The target is the co-chaperonin GroES from Alkaliphilus oremlandii.

Target sequence: MNIKPLGDRVVIKRVEAEETTKSGIVLPGSAKEQPQLAEVMAVGPGGVIEGKEVVMEVKVGDKVIFSKYAGTEVKFDGVEYTILKQSDILAVVE

Starting binder sequence: DEIYRRYRRVLRLIRRKGYSARLFRRNFRYQLQRAYDRAKEEEEEEEEEEEEDEEERERRIRRRRRRYVYDWLYEAYETISQ

Modelled complex:
Amino acid sequence: MNIKPLGDRVVIKRVEAEETTKSGIVLPGSAKEQPQLAEVMAVGPGGVIEGKEVVMEVKVGDKVIFSKYAGTEVKFDGVEYTILKQSDILAVVE
Amino acid sequence: DEIYRRYRRVLRLIRRKGYSARLFRRNFRYQLQRAYDRAKEEEEEEEEEEEEDEEERERRIRRRRRRYVYDWLYEAYETISQ
């Protein structure tokens, strides 16, 4: 992946909802409110951002819950990513 | 006080879902400061005819800040609870 986020930015890719349940059925409701679950693809270096020290705590490969109104969607090599600030990440799935 | 109660409600939800709350706790402190800065800037831009009551201005700033933090906590709760 060629995207290098700057500062406190994080590149995520939405985890496509599993369209199958354990029974193999695709549920119509799975698309109506996209889960704000994503995988971290790249992490910025952090540092002093707008006068504040930012330490990046997420890592590439983490699964995260993020604010649906946050970030900027970009398309790169036919793949959609979202670039957002770490402060827009609400939780890390363990 | 009410801010803190709502914050703890989101923390409990995060733990109930089995997620890590570490980043949310750090971001809460960030959001408190950001909400204050935003509320202060908006009061400075909307300053009326004269500033005769500094204490009332500060109360308006605190009310705006609370609203921004409440909105953020509400969205977090809704998003995580899905």

All structures and outcomes below are computed predictions of the binding interface, not measurements.

## Mutant 1: Y30F and E75R

In the starting binder, Y30 (helix 2) hydrogen-bonds to target K85 and rests on S87, while E75 (helix 3) hydrogen-bonds to target S67 and lies against Y69. With Y30F and E75R, predicted binding is reduced. The complex cannot be modelled reliably, so lost hydrogen bonding is only a possible cause.

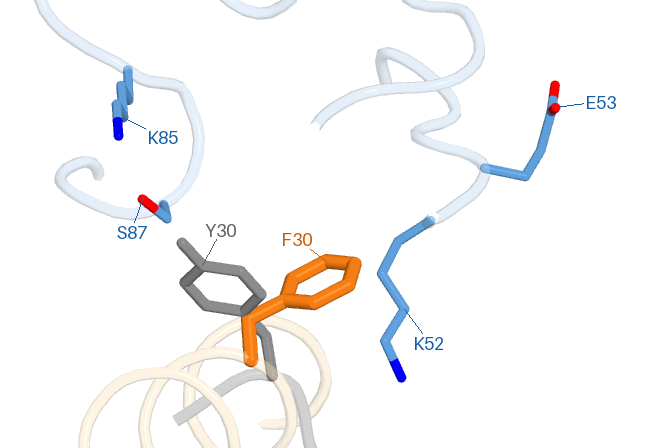
Y30F near target K85 and S87, with the old side chain gray, the new one orange and target residues blue. Each close-up shows one of several predicted models, with close polar atoms joined by dashes; the description keeps to bonds found in a majority of the models.

## Mutant 2: Y19L and E75R

E75R is now paired with Y19L, which replaces a loop tyrosine covering target I65, A91 and V93. This mutant is expected to be a far weaker binder, and its placement is uncertain. Leucine may cover that hydrophobic patch less well than a ring, although Y19L is not tested alone.

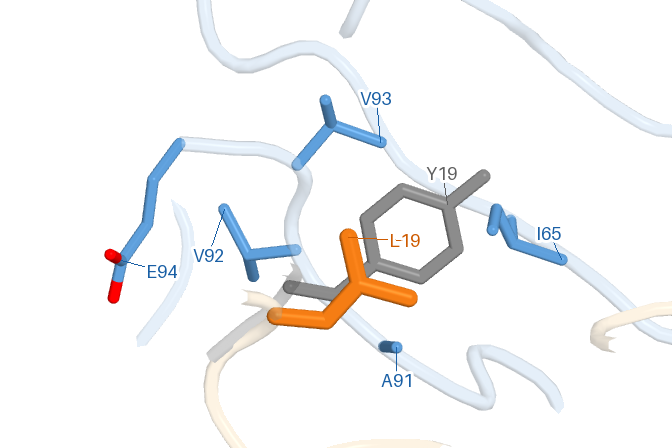
Y19L beside target I65, A91 and V93.

## Mutant 3: E75D and Q82R

E75D shortens the acid contacting target S67 and Y69, and Q82R replaces the terminal residue, which grazes target E33 to Q36. Predicted binding is essentially unchanged, and neither mutation is kept. D75 retains the bond to target S67. R82 forms a salt bridge with target E33 but sits near K68, so attraction and repulsion may cancel.

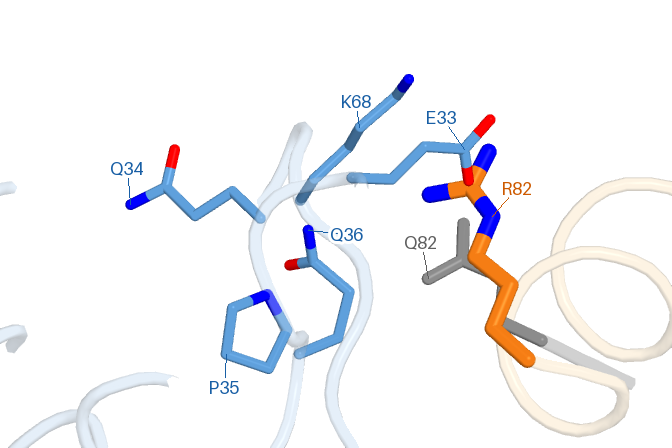
Q82R with target E33, Q36 and K68.

## Mutant 4: L23M and Q82H

L23M alters a helix 2 leucine seated against target Q86 and I89, and Q82H alters the lightly engaged terminus. The calculation disfavors the pair. M23 additionally reaches target E57 and V92, H82 only skims target Q36, and binder S20 loses its hydrogen bond to target E94. That bond also disappears in mutant 3, so the contacts offer no clear explanation.

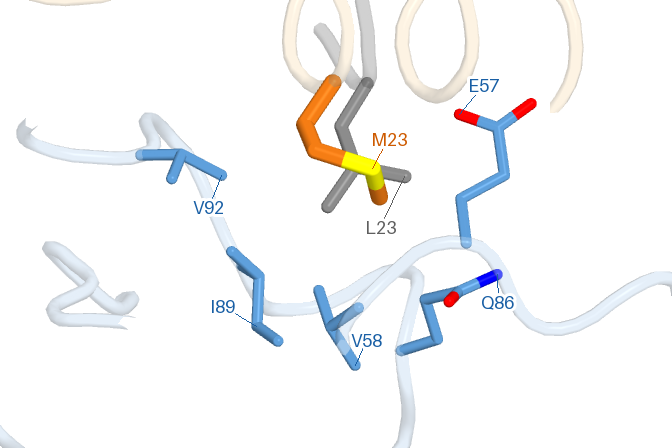
L23M among target E57, Q86, I89 and V92.

## Mutant 5: I14L and N27Q

I14L changes a helix 1 residue at the fringe of target L90 and A91. N27Q lengthens a helix 2 amide that hydrogen-bonds to the target backbone at Q86 and I89. The mutant is predicted to bind worse and yields no dependable structure. Glutamine may be too long for this close approach to the backbone, though I14L could contribute.

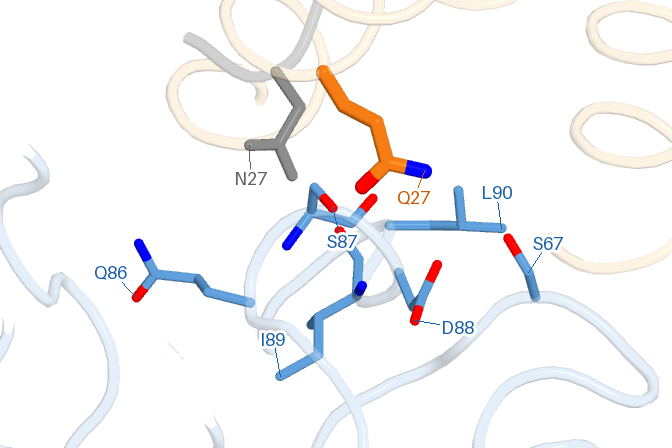
N27Q beside target Q86, S87 and I89.

## Mutant 6: E75R and I80L

On helix 3, E75R replaces the acid facing target S67 and Y69, and I80L changes a residue touching target L90. The combination is predicted to be harmless, without a gain, and is not retained. L80 keeps the hydrophobic contact, as suits a conservative exchange, while R75 hardly engages. Binder S20 loses its bonds to target V92 and E94, perhaps offset by binder Y19 reaching target P28 and binder F24 reaching target L90.

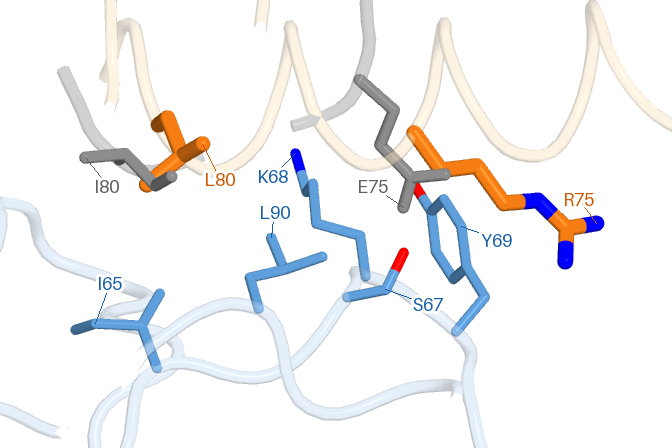
E75R and I80L with target S67, Y69 and L90.

## Mutant 7: S20R and E75Q

S20R enlarges a loop serine that bonds backbone to backbone with target V92 and also hydrogen-bonds to E94. E75Q neutralizes the acid near target S67. Together they are predicted to be harmful. No trustworthy arrangement emerges, but arginine may crowd a loop lying close to the target.

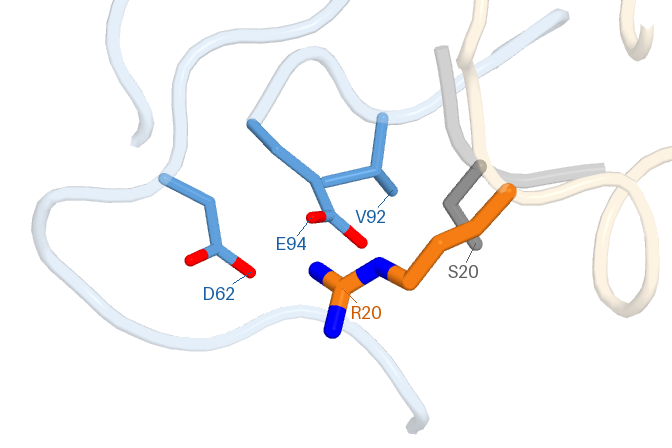
S20R near target D62, V92 and E94.

## Mutant 8: N27T and Y30L

N27T and Y30L replace the helix 2 side chains that hydrogen-bond to the target backbone (Q86, I89) and to target K85, respectively. Predicted binding stays about the same, and the starting sequence remains the working design. Those bonds vanish, but binder R34 now bonds to target S87 and D88, and binder F24 meets target L90. These neighbors may compensate.

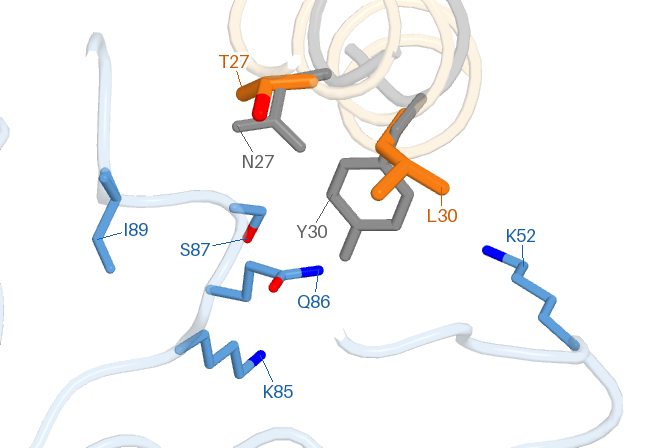
N27T and Y30L with target K85, Q86, S87 and I89.

## Mutant 9: S20Y and Y30Q

S20Y puts a ring at the loop position contacting target V92 and E94, while Y30Q removes the ring beside target K85 and S87. Predicted binding is sharply reduced, and the binding geometry is unresolved. As with S20R, bulk at position 20 is a plausible cause, but Y30Q may share responsibility.

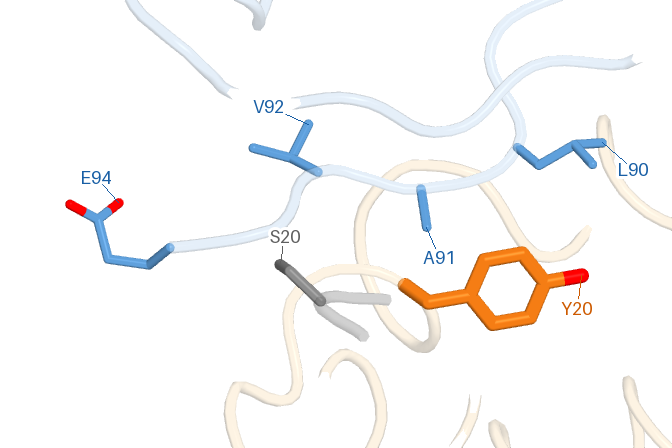
S20Y near target A91, V92 and E94.

## Mutant 10: E49G and I80L

E49G affects a loop residue with no lasting target contact, and I80L again changes a neighbor of target L90. The calculation slightly favors this mutant, which becomes the working design. L80 touches target I65 as well as L90, possibly filling the hydrophobic surface better. Since I80L brings no gain in mutant 6, E49G may also matter.

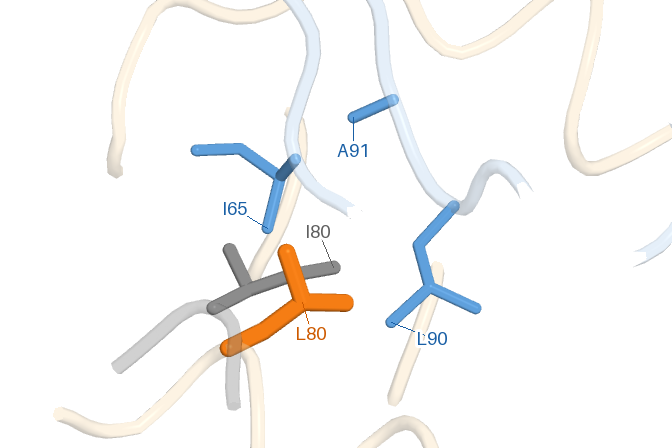
I80L against target I65, L90 and A91.

## Mutant 11: R26K and Q33S

On helix 2, R26K changes the salt-bridge partner of target E57, and Q33S shortens a residue that only brushes target K52. The result is expected to be a stronger binder, and both mutations are carried forward. K26 preserves the salt bridge and adds a hydrogen bond to the backbone of target V55, while S33 hydrogen-bonds to target K52. Binder L23 and F24 gain contacts with target E57 and L90, respectively, suggesting that the smaller side chains let the helix settle closer.

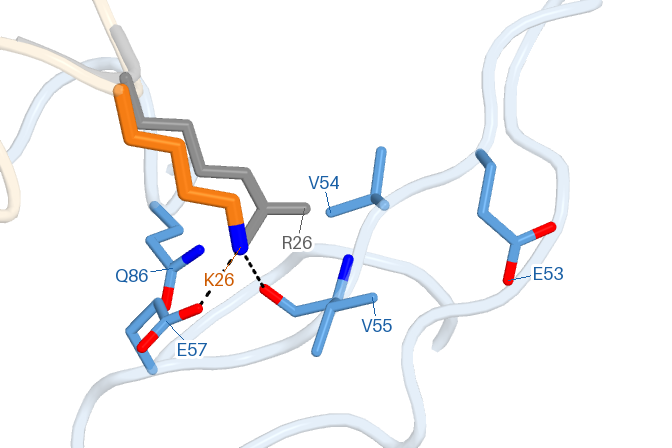
R26K with target V55 and E57.

## Mutant 12: Y30F and E75R

Y30F and E75R recur in the new working design, where Y30 lies against target K52, V54 and S87, and E75 against target Y69. Predicted binding barely moves, and the pair is not adopted. F30 keeps the tyrosine's contacts, while R75 makes little contact. Unlike in mutant 1, neither old residue has a hydrogen bond to lose, which may explain the tolerance.

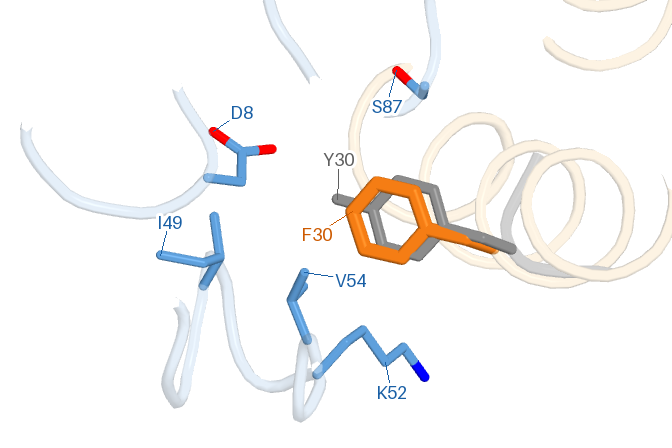
Y30F among target K52, V54 and S87.

## Mutant 13: S20M and E78Y

S20M replaces the serine adjoining target V92 and E94, and E78Y replaces a helix 3 acid at the edge of target K68 and Y69. This mutant is predicted to bind much worse and cannot be placed with confidence. The result again suggests limited room at position 20, although E78Y is not excluded as a cause.

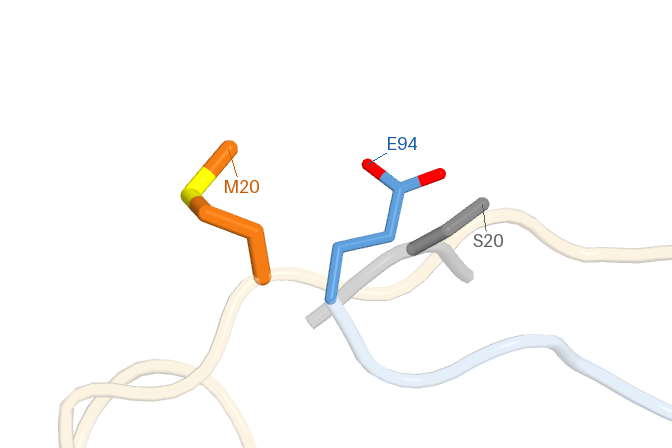
S20M near target E94, with the old binder superimposed on the new placement.

## Mutant 14: Y30F and E41R

Y30F removes the hydroxyl from the ring contacting target K52, V54 and S87. E41R reverses a helix 2 charge that has no stable target partner. The calculation is indifferent, so the working design stands. F30 still rests on target K52 and V54, and R41 stays unengaged, consistent with the ring mattering more than its hydroxyl here.

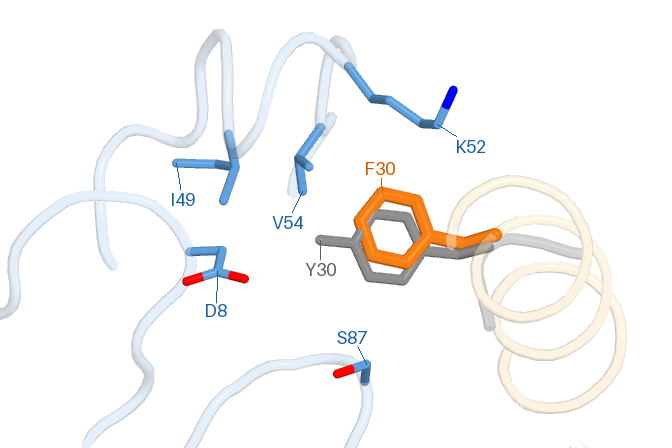
Y30F with target I49, K52, V54 and S87.

## Mutant 15: R34Y and E41R

E41R now accompanies R34Y, which replaces a helix 2 arginine that forms a salt bridge with target E50 and touches K52. The mutant is predicted to bind about as well as the working design and is set aside. Y34 makes only glancing contact, while binder Q31 gains a hydrogen bond to target S87. The salt bridge appears replaceable.

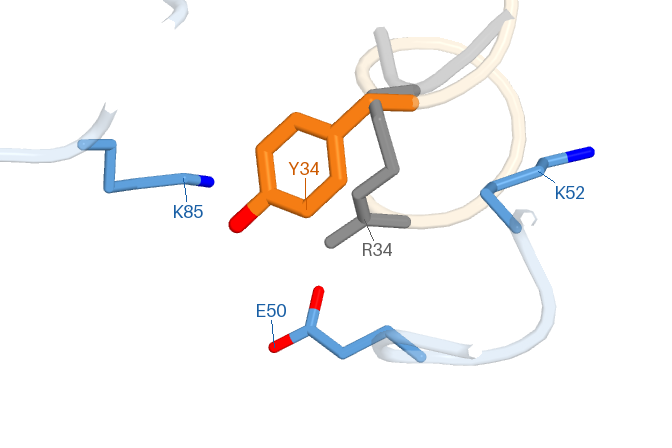
R34Y near target E50, K52 and K85.

## Mutant 16: K26R and R34Y

K26R reverts the lysine bonded to target E57 and the V55 backbone, and R34Y again replaces the partner of target E50. A weaker binder is expected. R26 keeps the salt bridge but not the backbone bond, and binder L23 and F24 lose the contacts gained in mutant 11. Because R34Y is tolerated in mutant 15, the reversion is the likelier cause.

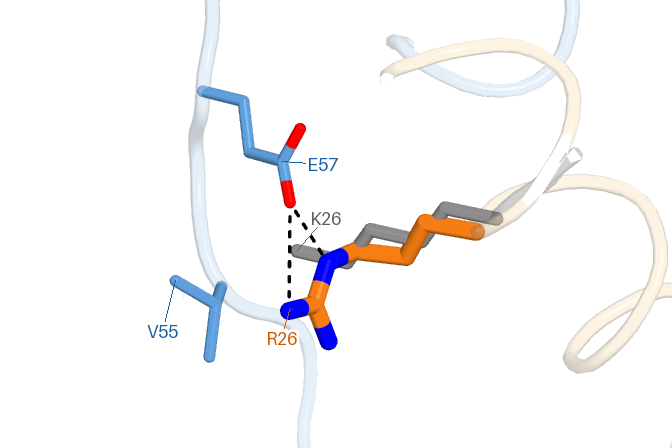
K26R beside target V55 and E57.

## Mutant 17: R6L and R34Y

R6L changes a helix 1 residue without a persistent target contact, and R34Y changes the arginine against target E50 and K52. Predicted binding is about unchanged, and neither is kept. L6 remains unengaged and Y34 scarcely reaches the target, again suggesting that the salt bridge to target E50 is dispensable.

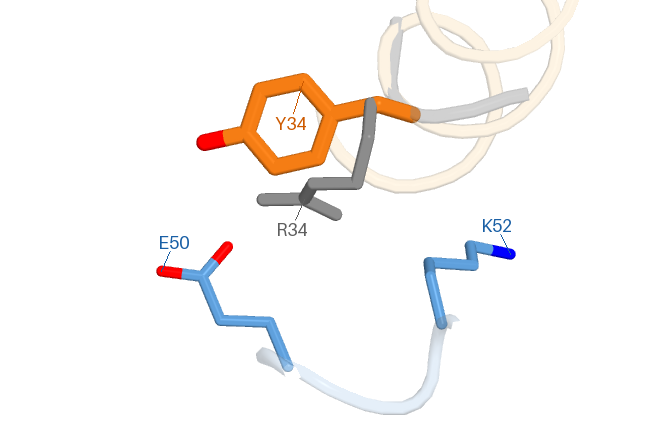
R34Y with target E50 and K52.

## Mutant 18: R34Y and G49E

R34Y, at the contact with target E50 and K52, is combined with G49E, which restores an acid at a loop position lacking a target partner. The pair is predicted to be harmful, even though Y34 hydrogen-bonds to target E50. Mutants 10, 15 and 17 point toward G49E as the cause, but binder E49 forms no lasting contact, so the mechanism is unexplained.

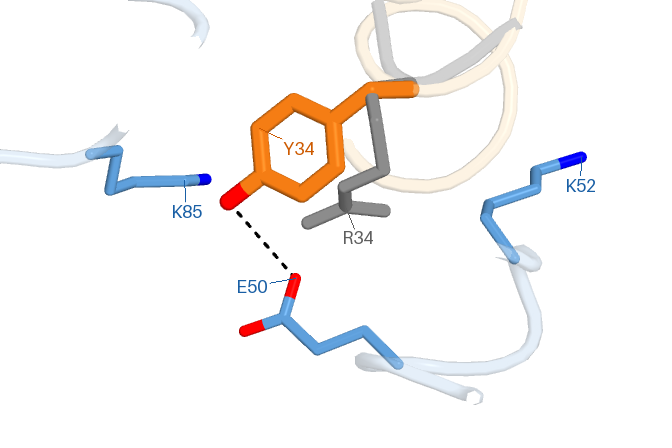
R34Y beside target E50, K52 and K85.

## Mutant 19: E41R and E75R

E41R and E75R reverse the charges of an unengaged helix 2 acid and of the helix 3 acid resting on target Y69. Predicted binding is improved, and both mutations are kept. R41 only grazes target E50, R75 only grazes target S67 to Y69, and binder Q31 gains a hydrogen bond to target S87. These contacts do not account for the gain. Longer-range attraction to an acidic target is possible, but neither mutation gives an improvement in its other pairings.

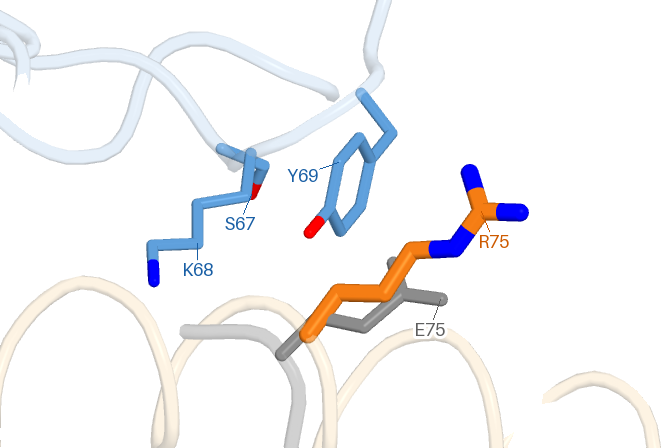
E75R near target S67, K68 and Y69.

## Final design and target preferences

Mutant 19 is the best design overall, carrying R26K, Q33S, E41R, E49G, E75R and I80L. It is predicted to bind far better than the starting binder, with moderate confidence in the modelled interface.

Final binder sequence: DEIYRRYRRVLRLIRRKGYSARLFRKNFRYQLSRAYDRAKREEEEEEEGEEEDEEERERRIRRRRRRYVYDWLYRAYETLSQ

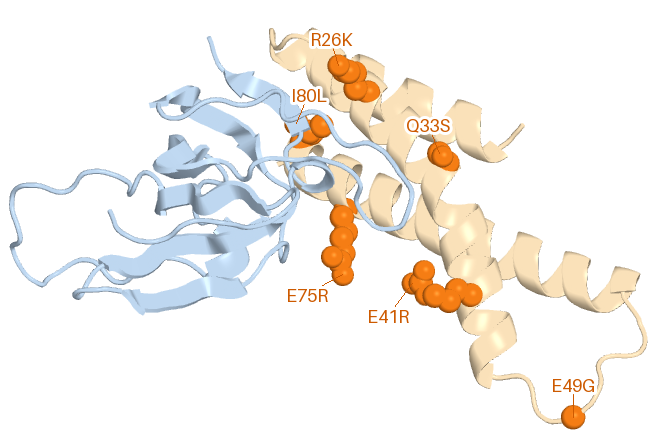
The final complex, with the target pale blue, the binder pale orange and side chains that differ from the start as orange spheres.

The predictions favor hydrophobic cover over the target's strand residues I65, L90, A91 and V93, supplied by an aromatic binder Y19 together with F24, A76 and L80. Binder T79 extends this surface toward target Q36, S67 and K68.

Along helix 2, they favor leucine at 23 against target Q86 and I89, lysine at 26 opposite target E57, and serine at 33 near target K52, which also pairs with binder D37. Asparagine at 27 bonds to the target backbone, and either tyrosine or phenylalanine at 30 covers target K52 and V54 in the later designs. The N27T and Y30L pair is tolerated in the starting binder, and position 34 can do without its salt bridge. At the periphery, the predictions favor glycine over glutamate at 49 and arginines at 41 and 75 together.

The calculations argue most consistently against large side chains at binder position 20. Y19L, L23M, N27Q and a return to arginine at 26 also appear in disfavored mutants, though each is tested only alongside another mutation.